Side-chain chemistry of a minibinder against an Acetobacter helix-turn-helix protein

A tryptophan stands out at this binding site, an aromatic ring among methionines, leucines and polar loops. The target is an HTH cro/C1-type domain-containing protein from Acetobacter, possibly just one domain of it, and the binder is a helical miniprotein of 86 residues.

Target sequence: MTPDDIKTARQKAGLTQQESADMMRVHLRTWQKWEYGKREMSLGLLEMFLILSREPNVSNDHAADLERETE

Starting binder: SSEKKLIKSFFKILSAYFKGDKKKYDKFFEKAKKKLSKSDFKIIEKLQKFLLNVDPDFLEPLAKTFKVLIKSGNSKALLKIIKVLA

Predicted starting complex, target first:
């Protein structure tokens, strides 16, 4: 994905670079490397960002352990 | 539905890979092969290719994101993410 595609997606979501990094659970510098073209961001990762941006309250860190049940 | 099976299989394989647990990774991959439809297992095969090529720095963030979405019960967002990553 191009840096402009990444910036456009973030701006449409109404998020700062820090908020976007927090939502993806990466360091701010990782997000900036994507947005400034210093690291490649795949289409899949950008689509994941867009999906997360439309979901409320995804910053919550406590999650259920799915390994409790094998079936 | 089969959607729940796909989500569970995806997360188990992802978690094992992130933790470096090769035995659990292989076990869960083989279980997915037996449990899932052919079309759903193709998604799991694409996940394997994705994991071989993904930036290792993203593995833990991805696993944690999946944990949060599973806890919230948001199966539709999870399925969309699985499909775009594969």
């Amino acid at each position: 994905m191009t840096p402009d595609d990444i910036k456009t997606a973030r701006q449409k979501a109404g998020l700062t670079q820090q908020e976007s990094a927090d939502m993806m659970r990466v360091h701010l510098r990782t997000w900036q490397k994507w947005e400034y073209g210093k690291r490649e961001m795949s289409l899949g990762l950008l689509e994941m960002f867009l999906i997360l941006s439309r979901e409320p309250n995804v910053s919550n860190d406590h999650a259920a352990d799915l390994e409790r049940e094998t079936e | 539905s089969s959607e729940k099976k796909l989500i569970k299989s995806f997360f188990k394989i992802l978690s094992a890979y992130f933790k470096g647990d090769k035995k659990k990774y292989d076990k869960f991959f083989e279980k997915a092969k037996k449990k899932l439809s052919k079309s759903d297992f193709k998604i799991i095969e694409k996940l394997q290719k994705f994991l071989l090529n993904v930036d290792p720095d993203f593995l833990e963030p991805l696993a944690k994101t999946f944990k949060v979405l599973i806890k919230s019960g948001n199966s539709k967002a999870l399925l969309k993410i699985i499909k775009v990553l594969a």

All structures here are models, and every effect on binding is a computed estimate that no experiment has checked. Edits are made only in the binder, and each mutant is compared with the parent sequence, meaning the best design so far.

Mutant 1. The edits are Thr65→Val and Ser72→Lys in helix 4, with Lys76→Arg in helix 5. Thr65 rests on target Met48 and Leu52, while the other two make no lasting contact. Computed binding goes up, and this becomes the parent sequence. Val65 keeps those neighbors and adds target Arg25, Lys72 meets target Asn57, and Arg76 forms a salt bridge with target Glu55. The binder shifts, moving its Phe58 from target Met24 and Met48 to Thr30 and Arg39. Removing a hydroxyl from a greasy patch and pairing opposite charges could both help, but their shares cannot be separated.

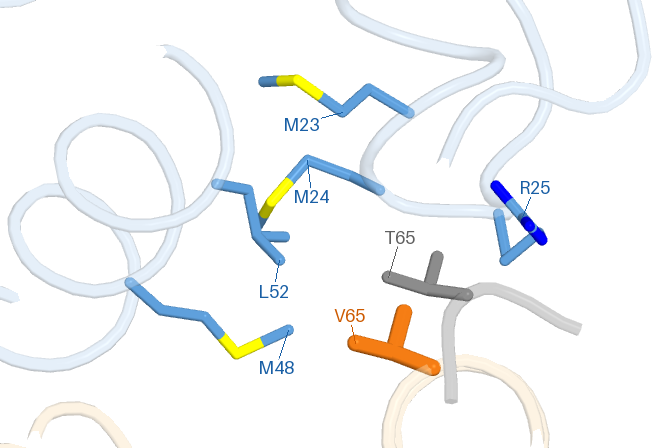
Thr65→Val, with the old side chain in gray, the new one in orange, and target residues including Arg25, Met48 and Leu52 in blue. Each close-up shows one of several predicted models, with close polar atoms joined by dashes; some don't hold up in repeat predictions, and the text doesn't count them.

Mutant 2. Lys4→Arg and Lys8→Val in helix 1 come with Glu60→Arg in helix 4. None of the old residues holds a contact with the target. The combination is disfavored by the calculation and dropped. The new side chains find no steady partners either, but the pose changes and binder Ile81 leaves target Leu52, so the cost may be indirect.

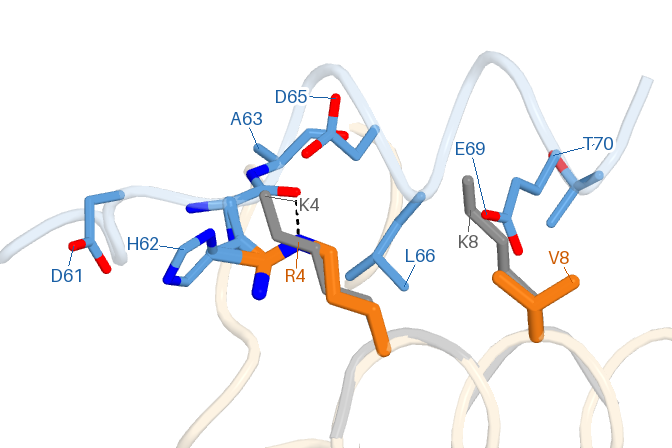
Lys4→Arg and Lys8→Val near target His62, Leu66 and Glu69, with the old binder superimposed on the new pose.

Mutant 3. Pro61→Asp replaces a helix 4 residue lying against target Arg25 and Val26. The predicted loss is large, and proline stays. No reliable binding pose emerges, so there are no new contacts to interpret. A plausible reason is that a carboxylate would have to shed water beside the target's nonpolar Val26, a cost that the nearby arginine may not repay.

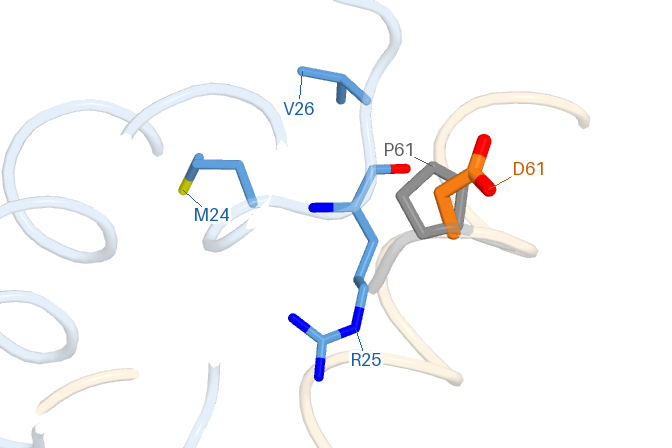
Pro61→Asp placed on the parent's pose, beside target Met24, Arg25 and Val26.

Mutant 4. Pro61→Ile exchanges the same proline, next to target Arg25 and Val26, for a branched hydrocarbon. Predicted affinity increases, and the edit is carried forward. Ile61 reaches target Val26, Trp34 and Leu45. As the binder resettles, its Phe58 trades target Val26 and Thr30 for Gly44, its Val65 gains target Met24, and its Val68 meets target Arg25. Filling the hydrophobic patch by the tryptophan apparently outweighs losing the salt bridge between binder Asp55 and target Arg39. A preference for nonpolar bulk would also explain the aspartate result.

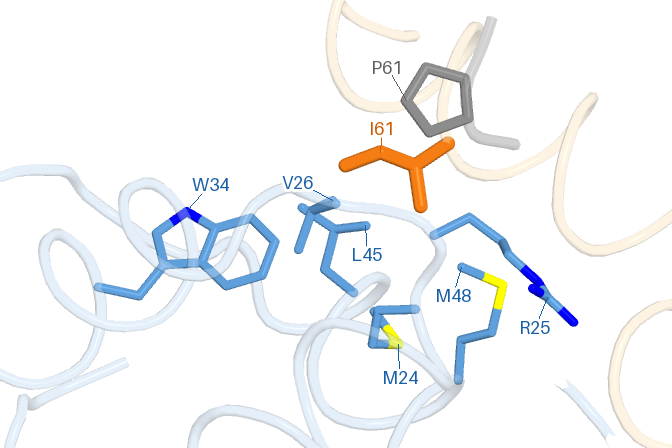
Pro61→Ile among target Val26, Trp34, Leu45 and Met48.

Mutant 5. Arg76→Tyr alters a helix 5 residue that, in the current pose, only grazes target Glu55. Computed binding goes down, so arginine is retained. Tyr76 does lie against Glu55, but a neutral ring cannot complement a carboxylate's charge. Even a loosely placed cation may be worth more here than added surface contact.

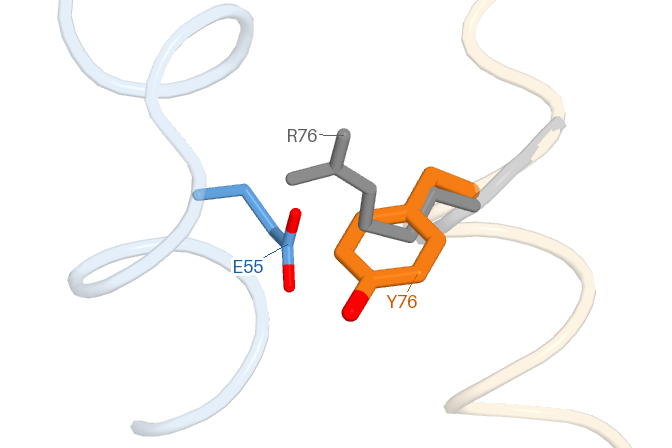
Arg76→Tyr beside target Glu55.

Mutant 6. Lys64→Trp puts an indole in helix 4 where lysine runs alongside target Arg25. The edit is predicted to destabilize the complex severely and is discarded. The binder can no longer be placed with confidence. Although tryptophan often stacks well on arginine, its rigid ring may be too large for a space that accepts a flexible chain.

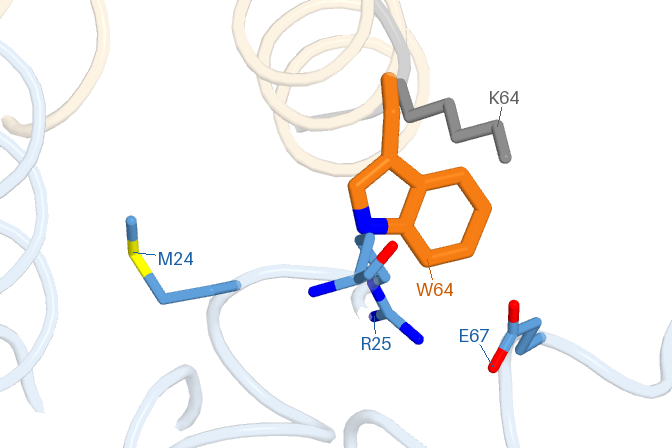
Lys64→Trp overlaid on the parent's pose, with target Met24, Arg25 and Glu67.

Mutant 7. Val68→Gly removes a helix 4 side chain that also leans on target Arg25. The calculation favors it, and Gly68 enters the parent sequence. Glycine hardly reaches Arg25, but one turn along, binder Lys72 gains hydrogen bonds to target Asn57 and the Ser59 backbone, plus contact with Val58. Glycine usually costs helix stability, so the likely compensation is room for the helix and this target loop to draw together.

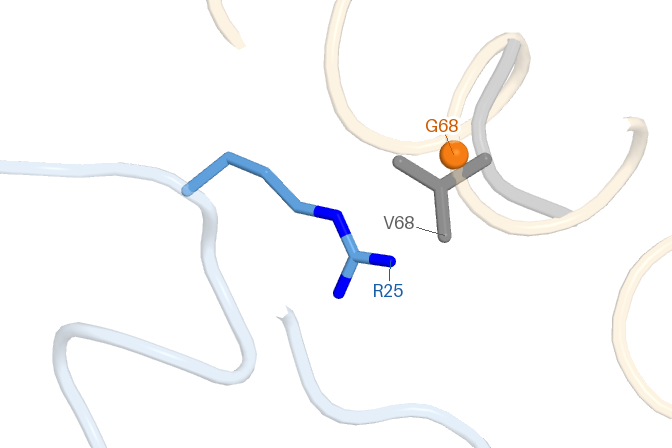
Val68→Gly next to target Arg25.

Mutant 8. Lys8→Val and Glu60→Arg are combined with Lys64→Ala. Of the old residues, only Lys64 consistently touches the target, at Arg25. The result is a predicted loss, and the parent sequence stands. Val8 meets target Glu69 and Thr70, Arg60 hydrogen-bonds to the backbone of target Arg25, and Ala64 still touches that arginine. Binder Phe11 and Lys12 also engage the target's C-terminal tail. However, binder Leu69 and Lys72 both leave target Val58, and Lys72 loses its bond to Ser59. Contacts with the tail seem a poor exchange for those with the loop.

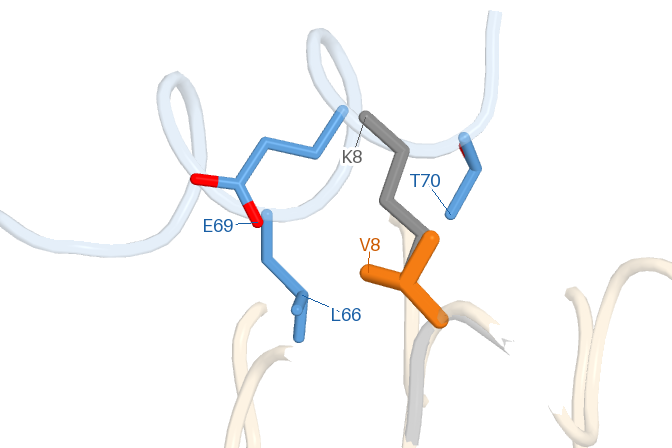
Lys8→Val near target Leu66, Glu69 and Thr70, with the old binder fitted to the new pose.

Mutant 9. Lys4→Arg and Ser15→Lys change helix 1 residues with no regular target partner, while Lys64→Ala again trims the neighbor of target Arg25. Predicted affinity decreases, and none of the edits is kept. Arg4 forms a salt bridge with target Asp65, hydrogen-bonds to His62 and touches Leu66, while Lys15 bonds to the backbone of target Thr70. Binder Lys8 settles on the tail too. Yet the same contacts with target Val58 and Ser59 vanish as in mutant 8, which casts suspicion on the shared alanine or on the tail contacts themselves.

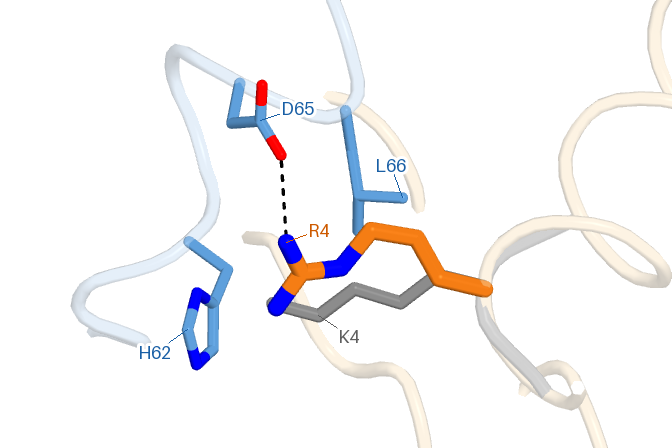
Lys4→Arg with target His62, Asp65 and Leu66, the old binder aligned to the new pose.

Mutant 10. The edits are Leu69→Tyr, Lys72→His and Arg76→His. In the parent sequence, Leu69 sits on target Leu52 and Val58, Lys72 holds the target loop from Asn57 to Ser59, and Arg76 is salt-bridged to target Glu55. The calculation disfavors the set, which is left behind. Tyr69 spreads onto target Arg25, Ala63 and Leu66 and bonds to the Met23 backbone. His72 leaves the loop for target Leu66, His76 touches Glu55 without a salt bridge, and binder Asn74 loses its bonds to the backbone of target Pro56 and Asn57. Short, mostly neutral histidines probably substitute poorly for long cations, though the tyrosine may share the blame.

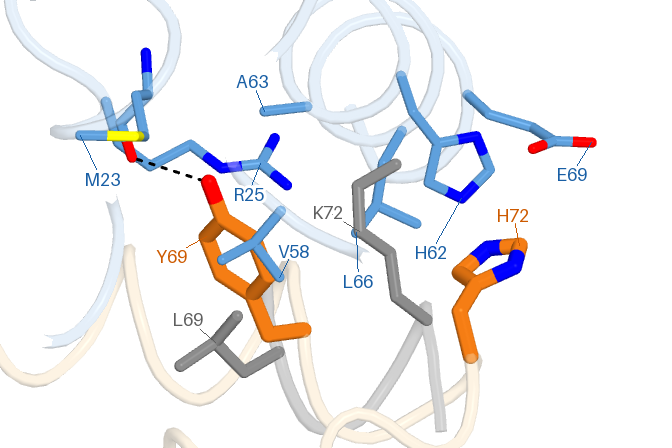
Leu69→Tyr and Lys72→His amid target Met23, Arg25, Val58 and Leu66.

Mutant 11. Ile7→Val shortens a helix 1 residue that has no persistent contact with the target. Computed binding falls, and isoleucine remains. Val7 makes no such contact either, so the interface offers no explanation; looser packing within the binder is one possibility.

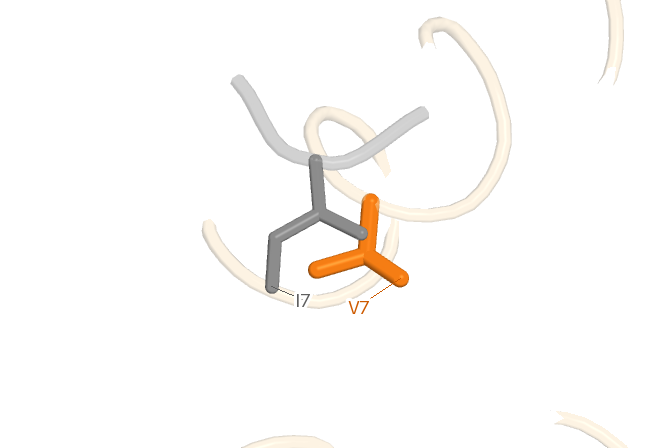
Ile7→Val, with no target residue near enough to show.

Mutant 12. Gly68→Leu installs a large side chain where glycine just brushes target Arg25. Predicted affinity decreases sharply, and glycine is kept. Leu68 presses against Arg25, while binder Lys72 loses its hold on target Asn57 and Val58. The predicted order of glycine, then valine, then leucine suggests that bulk here props the helix away from the loop.

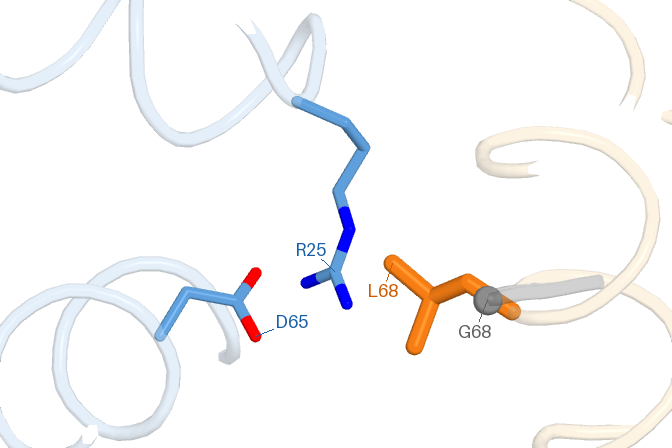
Gly68→Leu facing target Arg25.

Mutant 13. Ile81→Val takes a carbon from a helix 5 residue seated on target Met48 and Ile51. Computed binding is essentially unchanged, and the parent sequence keeps isoleucine. Val81 retains only Met48, while binder Leu69 leaves target Leu52 and binder Lys80 leaves target Ile51. This part of the interface appears to tolerate somewhat lighter packing.

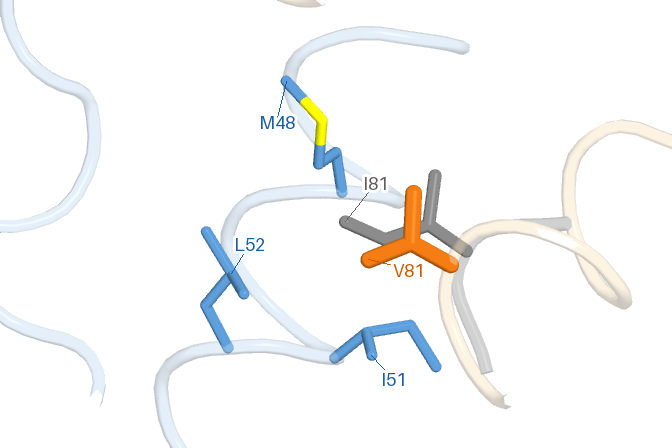
Ile81→Val against target Met48, Ile51 and Leu52.

Mutant 14. Ile61→Leu, Leu69→Ile and Lys72→Arg all fall in helix 4. Ile61 contacts target Val26, Trp34 and Leu45, Leu69 contacts target Leu52 and Val58, and Lys72 grips the target loop around Asn57. The mutant is strongly disfavored by the calculation and set aside. Without a dependable pose, no single edit can be blamed. Each preserves chemical class, so shape probably matters at one or more of these positions.

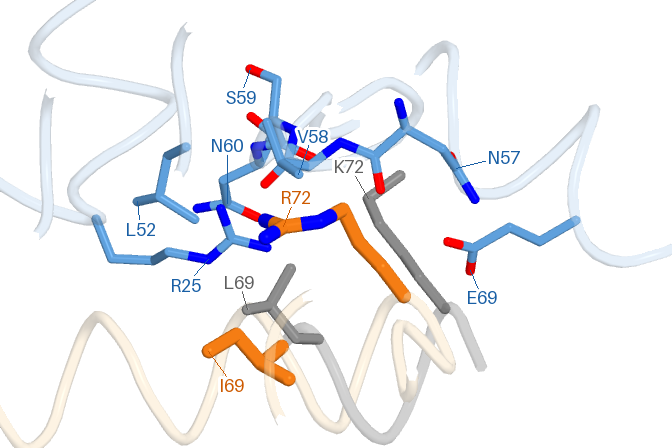
Leu69→Ile and Lys72→Arg mapped onto the parent's pose, near target Leu52, Asn57, Val58 and Ser59.

Mutant 15. Lys64→Ala, now alone, cuts back the lysine beside target Arg25. It is predicted to destabilize the complex, so lysine stays. Ala64 still touches Arg25, but binder Lys72 loses its hydrogen bond to target Asn57. This edit may account for part of the predicted losses in mutants 8 and 9. With tryptophan also disfavored, the position seems to suit lysine's flexible length or its charge.

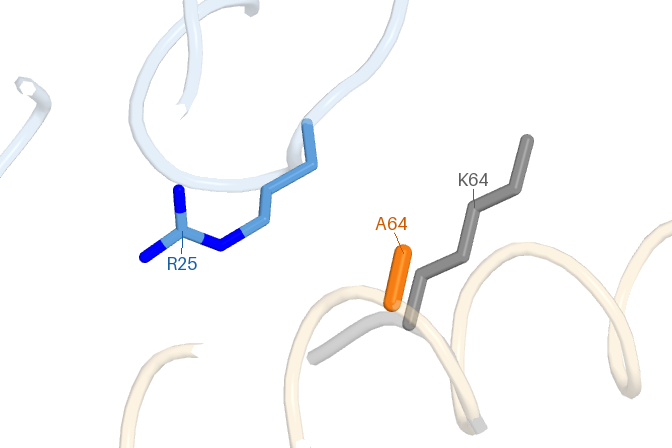
Lys64→Ala alongside target Arg25.

Mutant 16. Lys4→Arg, also alone, swaps one cation for another at a helix 1 position lacking any stable target contact. Predicted affinity holds about level, and the edit is not adopted. Arg4 finds no lasting partner, which suggests that its contacts in mutant 9 depend on the accompanying edits.

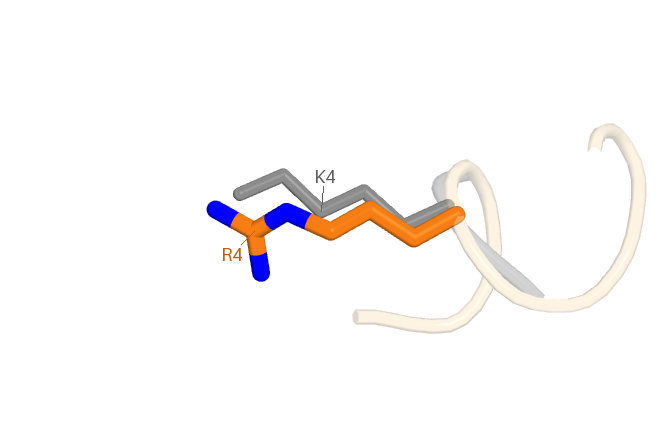
Lys4→Arg, with no target residue within drawing range.

The best design overall is mutant 7, which carries Pro61→Ile, Thr65→Val, Val68→Gly, Ser72→Lys and Lys76→Arg. Its computed binding is far better than that of the starting binder, and its interface is modeled with confidence.

Final binder: SSEKKLIKSFFKILSAYFKGDKKKYDKFFEKAKKKLSKSDFKIIEKLQKFLLNVDPDFLEILAKVFKGLIKKGNSRALLKIIKVLA

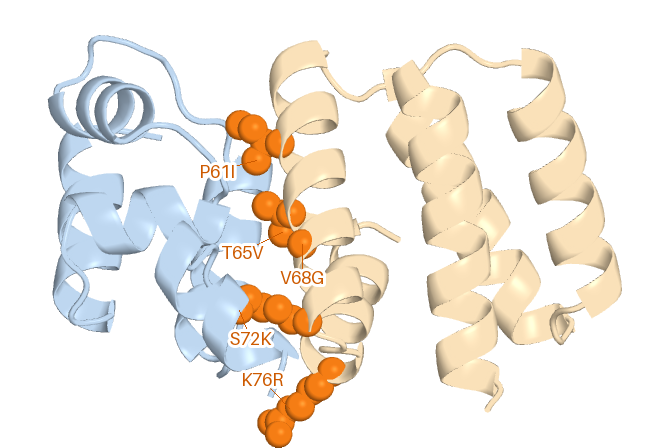
The whole final complex, with the target in pale blue, the binder in pale orange and the side chains that differ from the start as orange spheres.

Against this target, the predictions favor a nonpolar face built from binder helices 4 and 5. Isoleucine at 61 fits target Val26, Trp34 and Leu45, and valine at 65 covers target Met24, Arg25, Met48 and Leu52. Binder Phe58, Leu69, Ile81 and Val84 extend that face, with valine tolerated at 81.

Around it, they favor long cations and other polar partners: binder Lys64 beside target Arg25, binder Lys72 and Asn74 bonding to the target loop from Pro56 to Ser59, binder Arg76 and Lys80 paired with target Glu55, and binder Asp57 with target Arg39. Binder position 68 does best with no side chain.

The calculations argue against aspartate at 61, tryptophan or alanine at 64, bulk at 68, tyrosine at 76 and valine at 7, and against assuming that similar side chains are interchangeable along helix 4. They also disfavor designs that gain contacts with the target's tail while loosening their hold on its loop.